# Designing a minibinder against a Salmonella lyase

Our target is a lyase from Salmonella enterica, or possibly one domain of it. The site is mostly helical, with hydrophobic side chains set among polar and charged ones, and it extends to a loop at the end of the chain.

Here is the target: MKVIEKYKQKKERREIFLYEKYKNYTIEQLTPILYDNDPLKRNAAIFCLQILSGDDVFNLSMNLCHSRDNYKKKIGVTILSQMTHVI

And here is the starting minibinder, 78 residues long: NRRRQILDAYRDFLKYLEELAEKGKFTKDDAEMAGAFGRNLLSSKEKQPAFKDPEVRRELGEIIELYARFLAKVEKSQ

This is the structural model for those sequences.
């Protein structure tokens, strides 16, 4: 039980660290992180893009959705799914 | 129309997932992707001013229904 709680706390701290690091990144800095091997980095970048929002993020997301690369399609749809504020 | 483009992208994504499942090419990664998509749609229902617009509410409801039918197909084809 304590080992599991310690592991969860370490993961949560890393997630918070990545968010704090990426929250001030531009779209140009966030975009390549979408393809990082580390799923925590990918998720933090997606979240920061969703918070940034705006026309450039919408256009990026639509381009990803129309990509022939299935992985890019997944990323694009994921970003758009939490951007319902622009609807 | 951004609203239209987003909803069309959602419909296209669901058709893509159905095609993979029908061809026997639906992987565990595809299942995780479909699950993330569904959770995001349901979360949007709770948070969004967009659900105040009756037309948007209707269209999102249709997409959620398509998603639910897709999940039922995948579970049966196990």
């Amino acid at each position: 039980m304590k080992v599991i709680e310690k592991y969860k706390q370490k993961k949560e701290r890393r997630e918070i660290f990545l968010y704090e690091k990426y929250k001030n990144y531009t779209i140009e800095q966030l975009t390549p992180i979408l393809y990082d091997n580390d799923p925590l980095k990918r998720n933090a970048a997606i979240f920061c893009l969703q918070i940034l929002s705006g026309d450039d993020v919408f256009n990026l997301s639509m381009n990803l959705c129309h990509s022939r690369d299935n992985y890019k399609k997944k990323i694009g749809v994921t970003i758009l799914s939490q951007m319902t504020h622009v609807i | 129309n951004r609203r239209r483009q987003i909803l069309d992208a959602y419909r296209d994504f669901l058709k893509y997932l159905e095609e993979l499942a029908e061809k026997g090419k639906f992987t565990k990664d595809d299942a995780e992707m479909a699950g993330a998509f569904g959770r995001n749609l349901l979360s949007s229902k709770e948070k969004q001013p967009a659900f105040k617009d009756p037309e948007v509410r209707r269209e999102l409801g249709e997409i959620i229904e398509l998603y639910a039918r897709f999940l039922a197909k995948v579970e049966k084809s196990q």

The binder's first helix runs from target Asp55 and Phe58 past Cys65 to Asn70, while its second lies along target Lys74, Val77 and Ser81. At each step, a script makes changes to the best design so far, which we call the current lead. Every structure and every shift in binding comes from computation, and none has been measured.

Step 1. We begin with binder Arg2 to Lys and Ala36 to Thr. Arg2, in the first helix, forms a salt bridge with target Asp55 and rests on Phe58; Ala36, in the second, has no steady partner. Against the target, the variant is predicted to perform on par with the current lead, which stays. Lys2 keeps the bridge, and Thr36 only grazes target Lys74 and Thr78. Either positive side chain seems to serve at position 2.

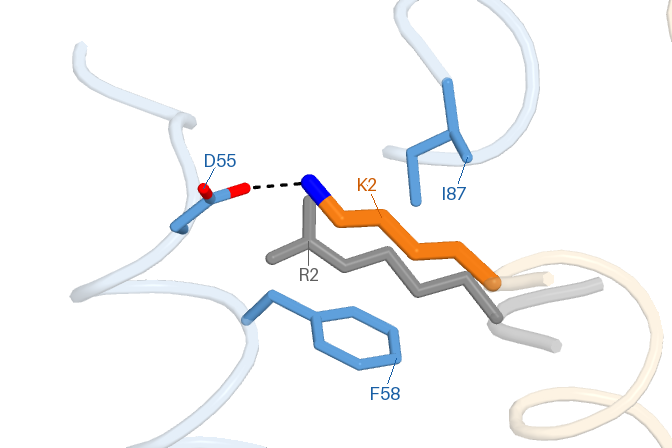
Binder Arg2 to Lys beside target Asp55, Phe58 and Ile87, with the old side chain gray, the new one orange and target residues blue. Only one of the repeated predictions is pictured each time, with dashes for its possible hydrogen bonds; only those that persist from model to model count as bonds in the text.

Step 2. In the binder's first helix, we change Ala9 to Pro and Phe13 to Trp. Ala9 touches target Cys65, and Phe13 lies against Lys74 and Val77. In this variant the modelled interaction weakens, so we keep neither change. There is no reliable pose to inspect. Proline may disrupt the helix, or tryptophan may be too large.

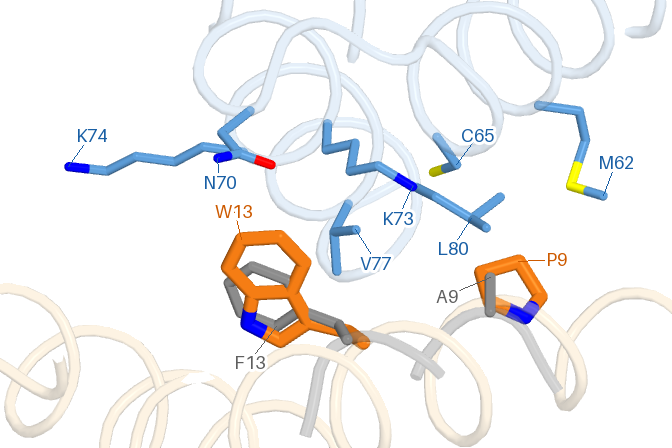
Binder Phe13 to Trp and Ala9 to Pro, with target residues including Cys65, Lys74 and Val77.

Step 3. In the second helix, we try binder Asp29 to Pro and Phe37 to Arg. Asp29 has no lasting contact, while Phe37 leans on target Val77. These substitutions reduce predicted affinity and are dropped. The binder's placement is uncertain, but a charge probably suits valine poorly, and proline could also distort the helix.

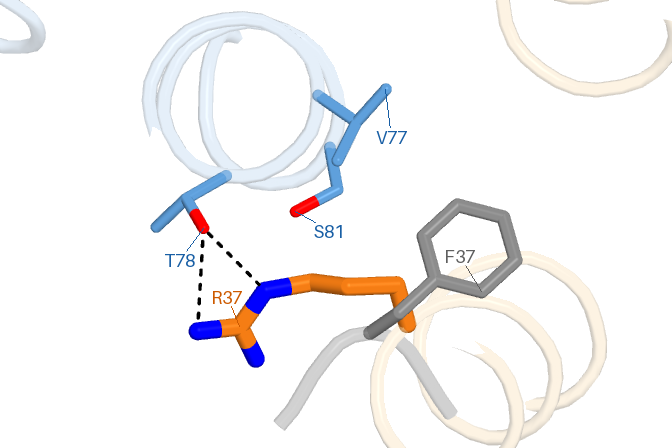
Binder Phe37 to Arg, with target Val77, Thr78 and Ser81.

Step 4. Next come binder Arg2 to Val and Tyr10 to Ser. Arg2 pairs with target Asp55; Tyr10, in the first helix, hydrogen-bonds to the backbone of target Leu80 and touches Ser81. With these changes, computed affinity falls, and the current lead stands. No dependable pose emerges. Valine cannot form a salt bridge and serine lacks tyrosine's reach, so either could be responsible.

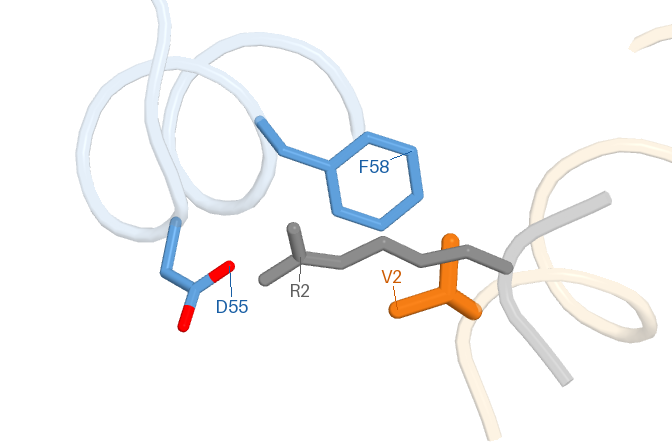
Binder Arg2 to Val, with target Asp55 and Phe58.

Step 5. Now we change binder Arg2 to Thr and Arg3 to Phe. The first arginine meets target Asp55 and Phe58, and the second meets Ile87. Modelling suggests that the binder loses affinity, so the pair is set aside. We have no trustworthy contacts to read. As in step 4, losing the charge facing target Asp55 is a plausible cause, though neither step isolates it.

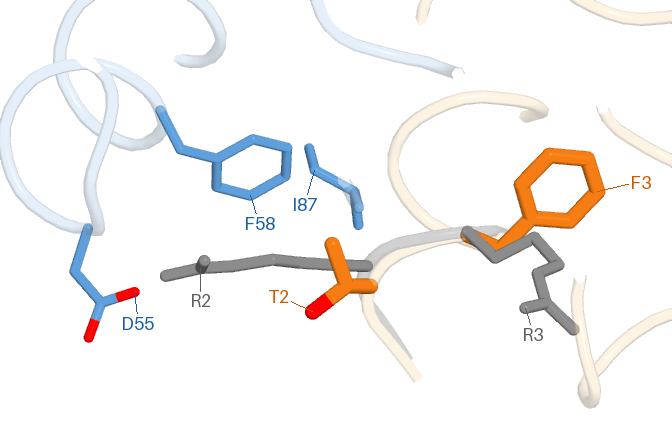
Binder Arg2 to Thr and Arg3 to Phe, with target Asp55, Phe58 and Ile87.

Step 6. Here is a single change, binder Ala9 to Trp, where the alanine's methyl group sits against target Cys65. The variant is predicted to perform worse than the current lead and is discarded. It cannot be placed with confidence. The likely explanation is that the helix lies too close to the target here to admit an indole ring.

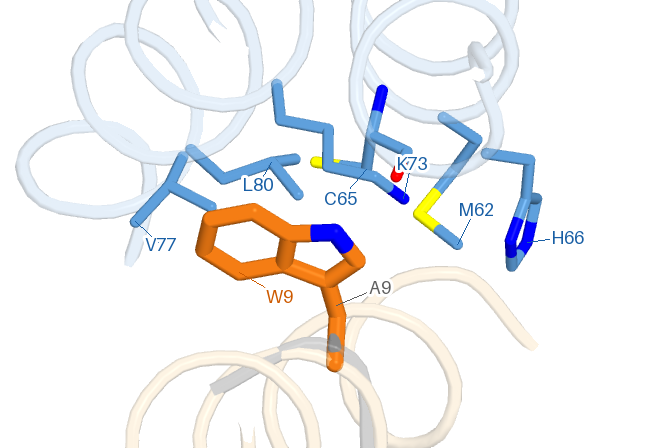
Binder Ala9 to Trp, laid onto the earlier design's pose, with target residues including Met62, Cys65 and His66.

Step 7. We combine binder Arg2 to Lys, Arg3 to Pro and, in a loop, Gln48 to Asn. The old residues meet target Asp55 and Phe58, Ile87, and Thr84, respectively. The predicted interaction strengthens, and this variant becomes the current lead. The pose shifts: Lys2 keeps the salt bridge and hydrogen-bonds to the backbone of target Ile87, while Asn48 bonds to the backbone of target Leu80 and Ser81. Pro3 has no steady contact, and proline is generally tolerated at the start of a helix. The backbone bonds may explain the gain, but we cannot credit any one change.

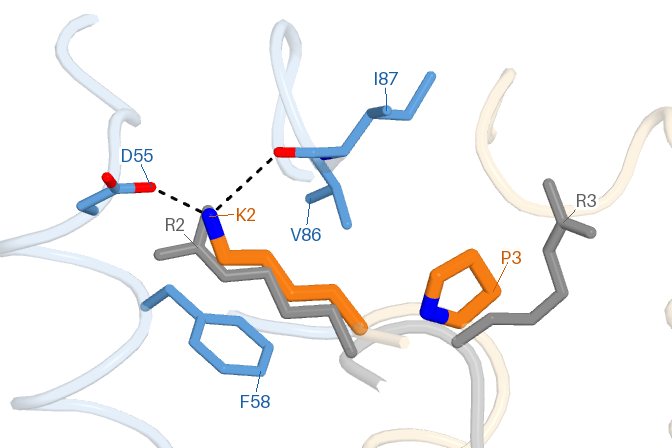
Binder Arg2 to Lys and Arg3 to Pro, with target Asp55, Phe58, Val86 and Ile87.

Step 8. We change binder Met33 to Leu, in the second helix, where the methionine now touches target Asn70. The substitution enhances predicted affinity and is carried forward. Leu33 reaches both target Asn70 and Lys74. That lysine also gains a salt bridge with binder Glu32 and contact with Ala36, though it loses Phe13. Binder Tyr16 bonds to the backbone of target Arg68. Leucine, less flexible than methionine, may fit better against the lysine's hydrocarbon stem.

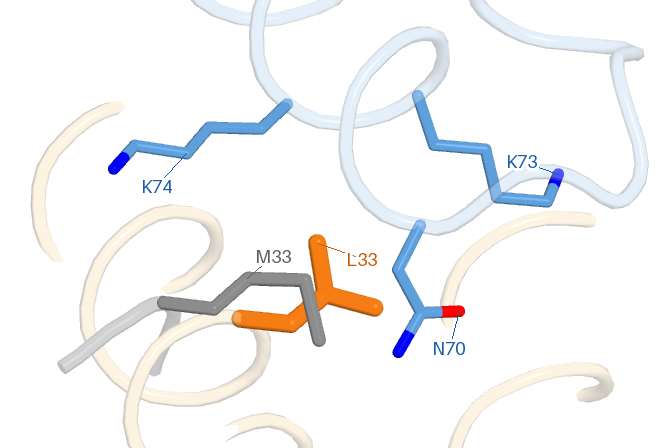
Binder Met33 to Leu, with target Asn70, Lys73 and Lys74.

Step 9. On this background we try binder Ala9 to Trp, with the alanine now resting on target Met62. Computed affinity falls sharply, and we keep alanine. The model settles on no reliable pose. With tryptophan scoring poorly on its own in both backgrounds, a shortage of room becomes the more persuasive reading.

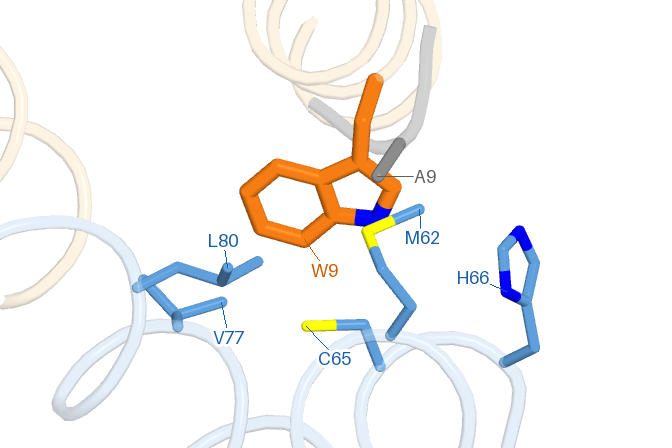
Binder Ala9 to Trp, with target Met62, Cys65, His66, Val77 and Leu80.

Step 10. In the second helix, we change binder Glu32 to Arg and Phe37 to Arg. Glu32 pairs with target Lys74, and Phe37 covers Val77. Modelling suggests a large loss of affinity, so neither is kept. Without a dependable pose, we can only infer that Arg32 repels the lysine, that Arg37 puts charge on a hydrophobic surface, or both.

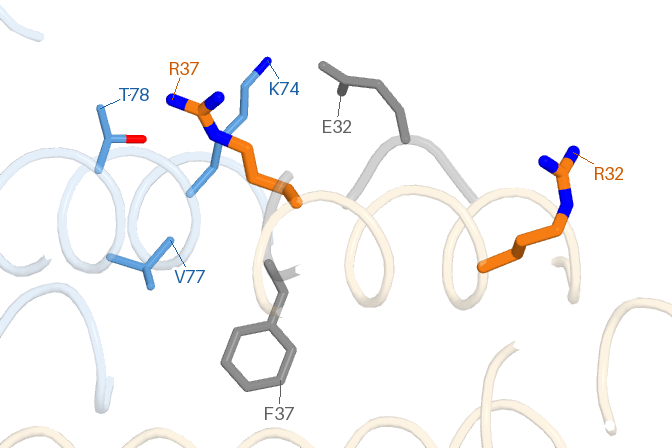
Binder Phe37 to Arg and Glu32 to Arg, laid onto the earlier design's pose, with target Lys74, Val77 and Thr78.

Step 11. Next are binder Glu32 to Asp and Leu33 to Val. Both old residues meet target Lys74, and the leucine also meets Asn70. The variant is predicted to perform worse than the current lead, which stays. Asp32 has no steady contact, and Val33 keeps target Lys74 but loses Asn70. Valine's shorter reach and weaker taste for helices may matter, although this step cannot separate the changes.

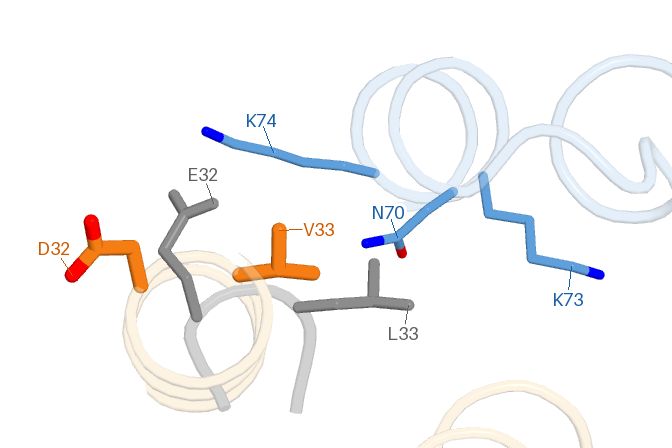
Binder Leu33 to Val and Glu32 to Asp, with target Asn70, Lys73 and Lys74.

Step 12. We pair binder Glu32 to Ser with Asn48 to Asp. Glu32 bridges to target Lys74, and Asn48 hydrogen-bonds to the backbone of target Leu80. The modelled interaction is greatly weakened, and we drop both changes. Ser32 merely brushes target Lys74, while Asp48 loses the backbone bond and hardly reaches target His85. Asparagine's side chain can donate a hydrogen bond to a backbone carbonyl and aspartate's cannot, which may contribute to the loss.

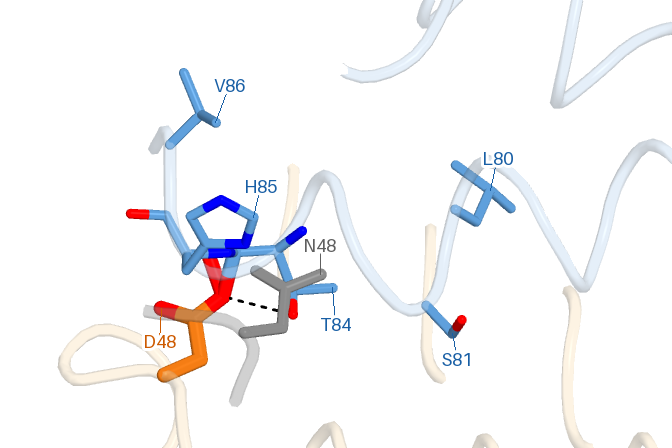
Binder Asn48 to Asp, with target residues including Leu80, Ser81 and His85.

Step 13. We change binder Glu65 to Ala, at a third-helix position with no steady target contact. The substitution is roughly neutral for predicted affinity and is not adopted. Alanine finds no partner either, presumably because the position lies outside the interface.

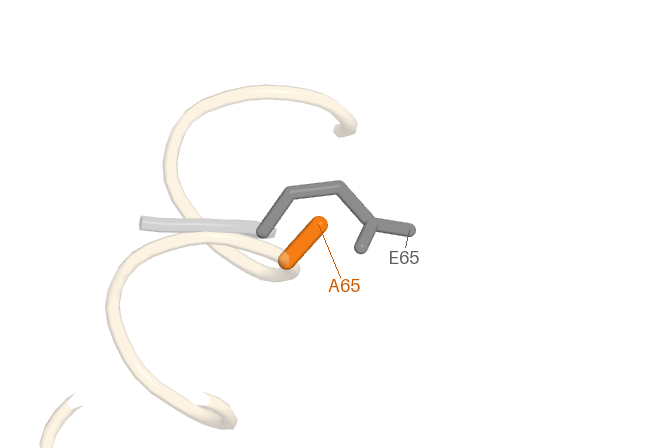
Binder Glu65 to Ala, with no target residue close enough to draw.

Step 14. Now come binder Ala36 to Thr and Asn40 to Asp, both in the second helix. Ala36 touches target Lys74; Asn40 lies against target Val77, Thr78 and Ser81, hydrogen-bonding to the serine. Computed affinity holds about steady, and the current lead remains. Thr36 still meets the lysine, and Asp40 bonds to target Thr78 instead, perhaps an even trade. Binder Glu32 loses its salt bridge and Tyr16 its backbone bond, suggesting that neither contact is essential.

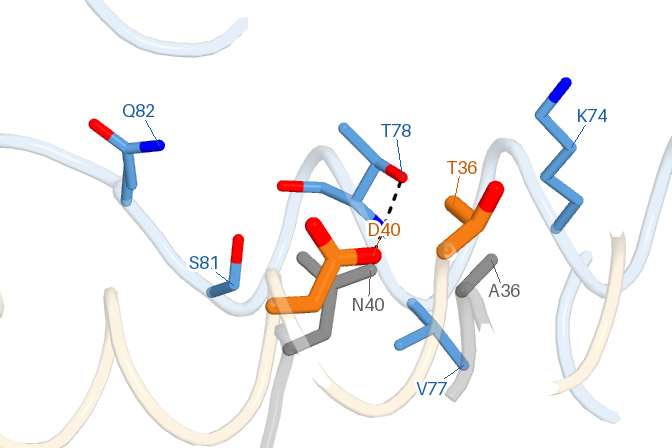
Binder Asn40 to Asp and Ala36 to Thr, with target residues including Lys74, Thr78 and Ser81.

Step 15. We try binder Phe13 to Met with Glu32 to Asp. Phe13 lies on target Lys73 and Val77, and Glu32 pairs with Lys74. Modelling suggests that the binder gains affinity, so both changes enter the current lead. Met13 keeps target Lys73, Asp32 only skims Lys74, and binder Asp12 gains a hydrogen bond to target His66. The contacts do not clearly explain the gain, though flexible methionine may let the helix settle. Since Asp32 also appears in step 11, its companion change may decide the outcome.

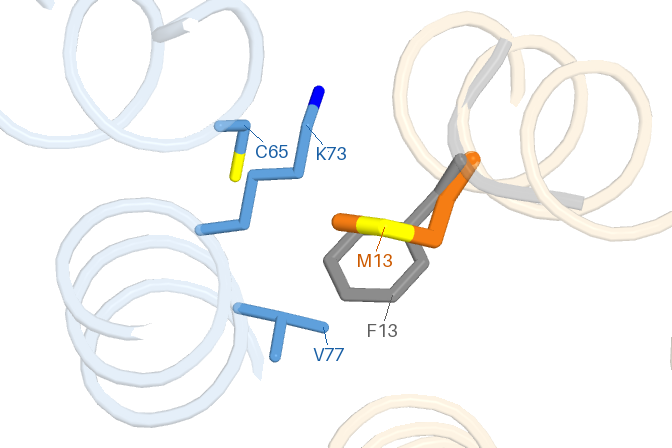
Binder Phe13 to Met, with target Cys65, Lys73 and Val77.

Step 16. We change binder Glu55 to Asp, in the third helix, where the glutamate has no lasting contact with the target. The variant is predicted to perform about as well as the current lead, which we retain. Aspartate also stays clear of the target, so the interface probably has little to respond to.

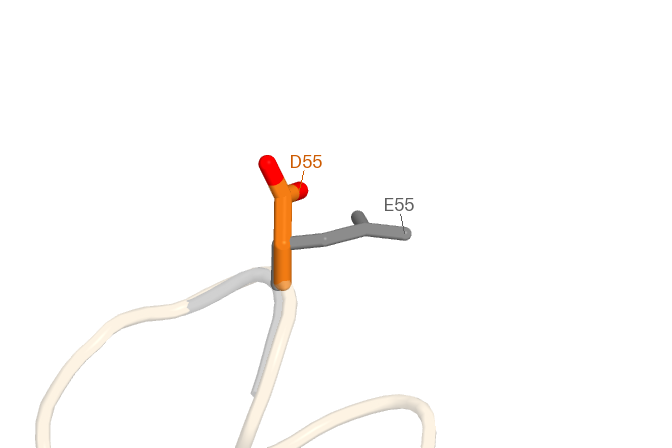
Binder Glu55 to Asp, with no target residue near enough to show.

Step 17. In the second helix, we change binder Phe37 to Ile and Ser44 to Ala. Phe37 rests on target Val77, and Ser44 just grazes Ser81. The predicted interaction strengthens, and we keep both. Ile37 holds on to target Val77, while Ala44 has no steady contact. The pose shifts, bringing binder Gln5, Ile6 and Ala9 against target Met62, Ile87 and Cys65, respectively, as the bond to target His66 disappears. Smaller side chains may let the first helix seat better, though neither change is tested alone.

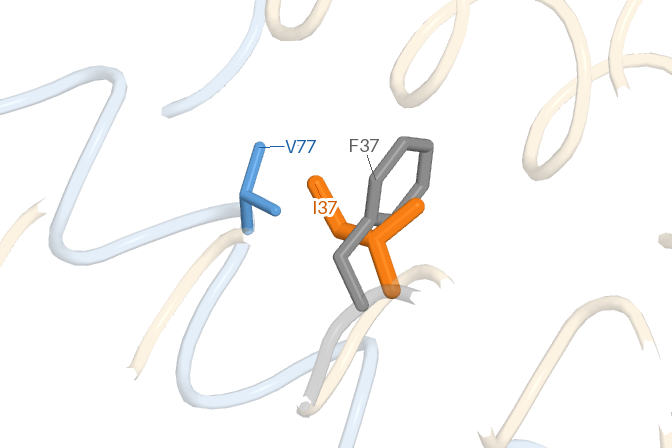
Binder Phe37 to Ile beside target Val77, with the earlier binder laid onto the variant's pose.

That last variant is our best design, and it is predicted to bind far better than the start. It carries Arg2 to Lys, Arg3 to Pro, Phe13 to Met, Glu32 to Asp, Met33 to Leu, Phe37 to Ile, Ser44 to Ala and Gln48 to Asn.

Here is its sequence: NKPRQILDAYRDMLKYLEELAEKGKFTKDDADLAGAIGRNLLSAKEKNPAFKDPEVRRELGEIIELYARFLAKVEKSQ

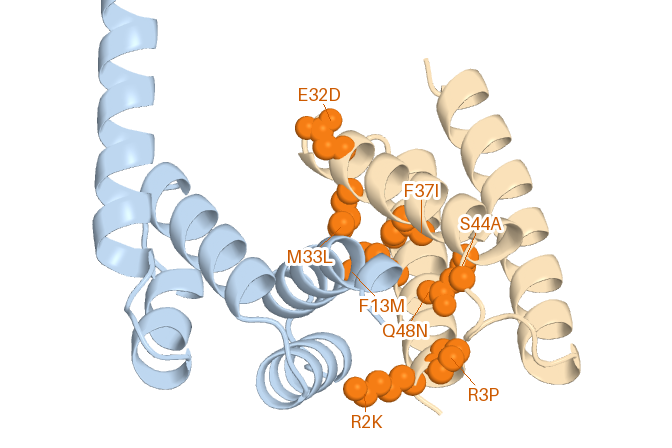
The whole final complex, with the target pale blue, the binder pale orange and the side chains that differ from the start as orange spheres.

So what does this target want? The final interface is modelled with confidence. Along the binder's first helix, the predictions favor a positive residue at position 2 for target Asp55, and a small one at position 9 against Cys65. They also favor methionine at position 13, introduced alongside Asp32, lying across target Lys73, Lys74 and Val77. Around these, binder Gln5 and Ile6 cover target Phe58, Tyr10 meets Val77, and Tyr16 meets Asn70. Binder Asp12 and Asp30 form salt bridges with target Lys73 and Lys74, though no step tests them.

On the second helix, the predictions favor medium-sized hydrophobic side chains: leucine at position 33, the only gain traced to a single change, and isoleucine at 37, both against target Val77. Position 40 appears to accept asparagine or aspartate. At loop position 48, the favored residue is asparagine, a neutral amide that bonds to target backbone, at Ile87 in the final model.

The predictions argue most clearly against bulk at binder position 9. Less certainly, because these changes come in pairs, they argue against removing the charge at 2, serine at 10, valine at 33, arginine at 37, aspartate at 48, and proline at 9 or 29.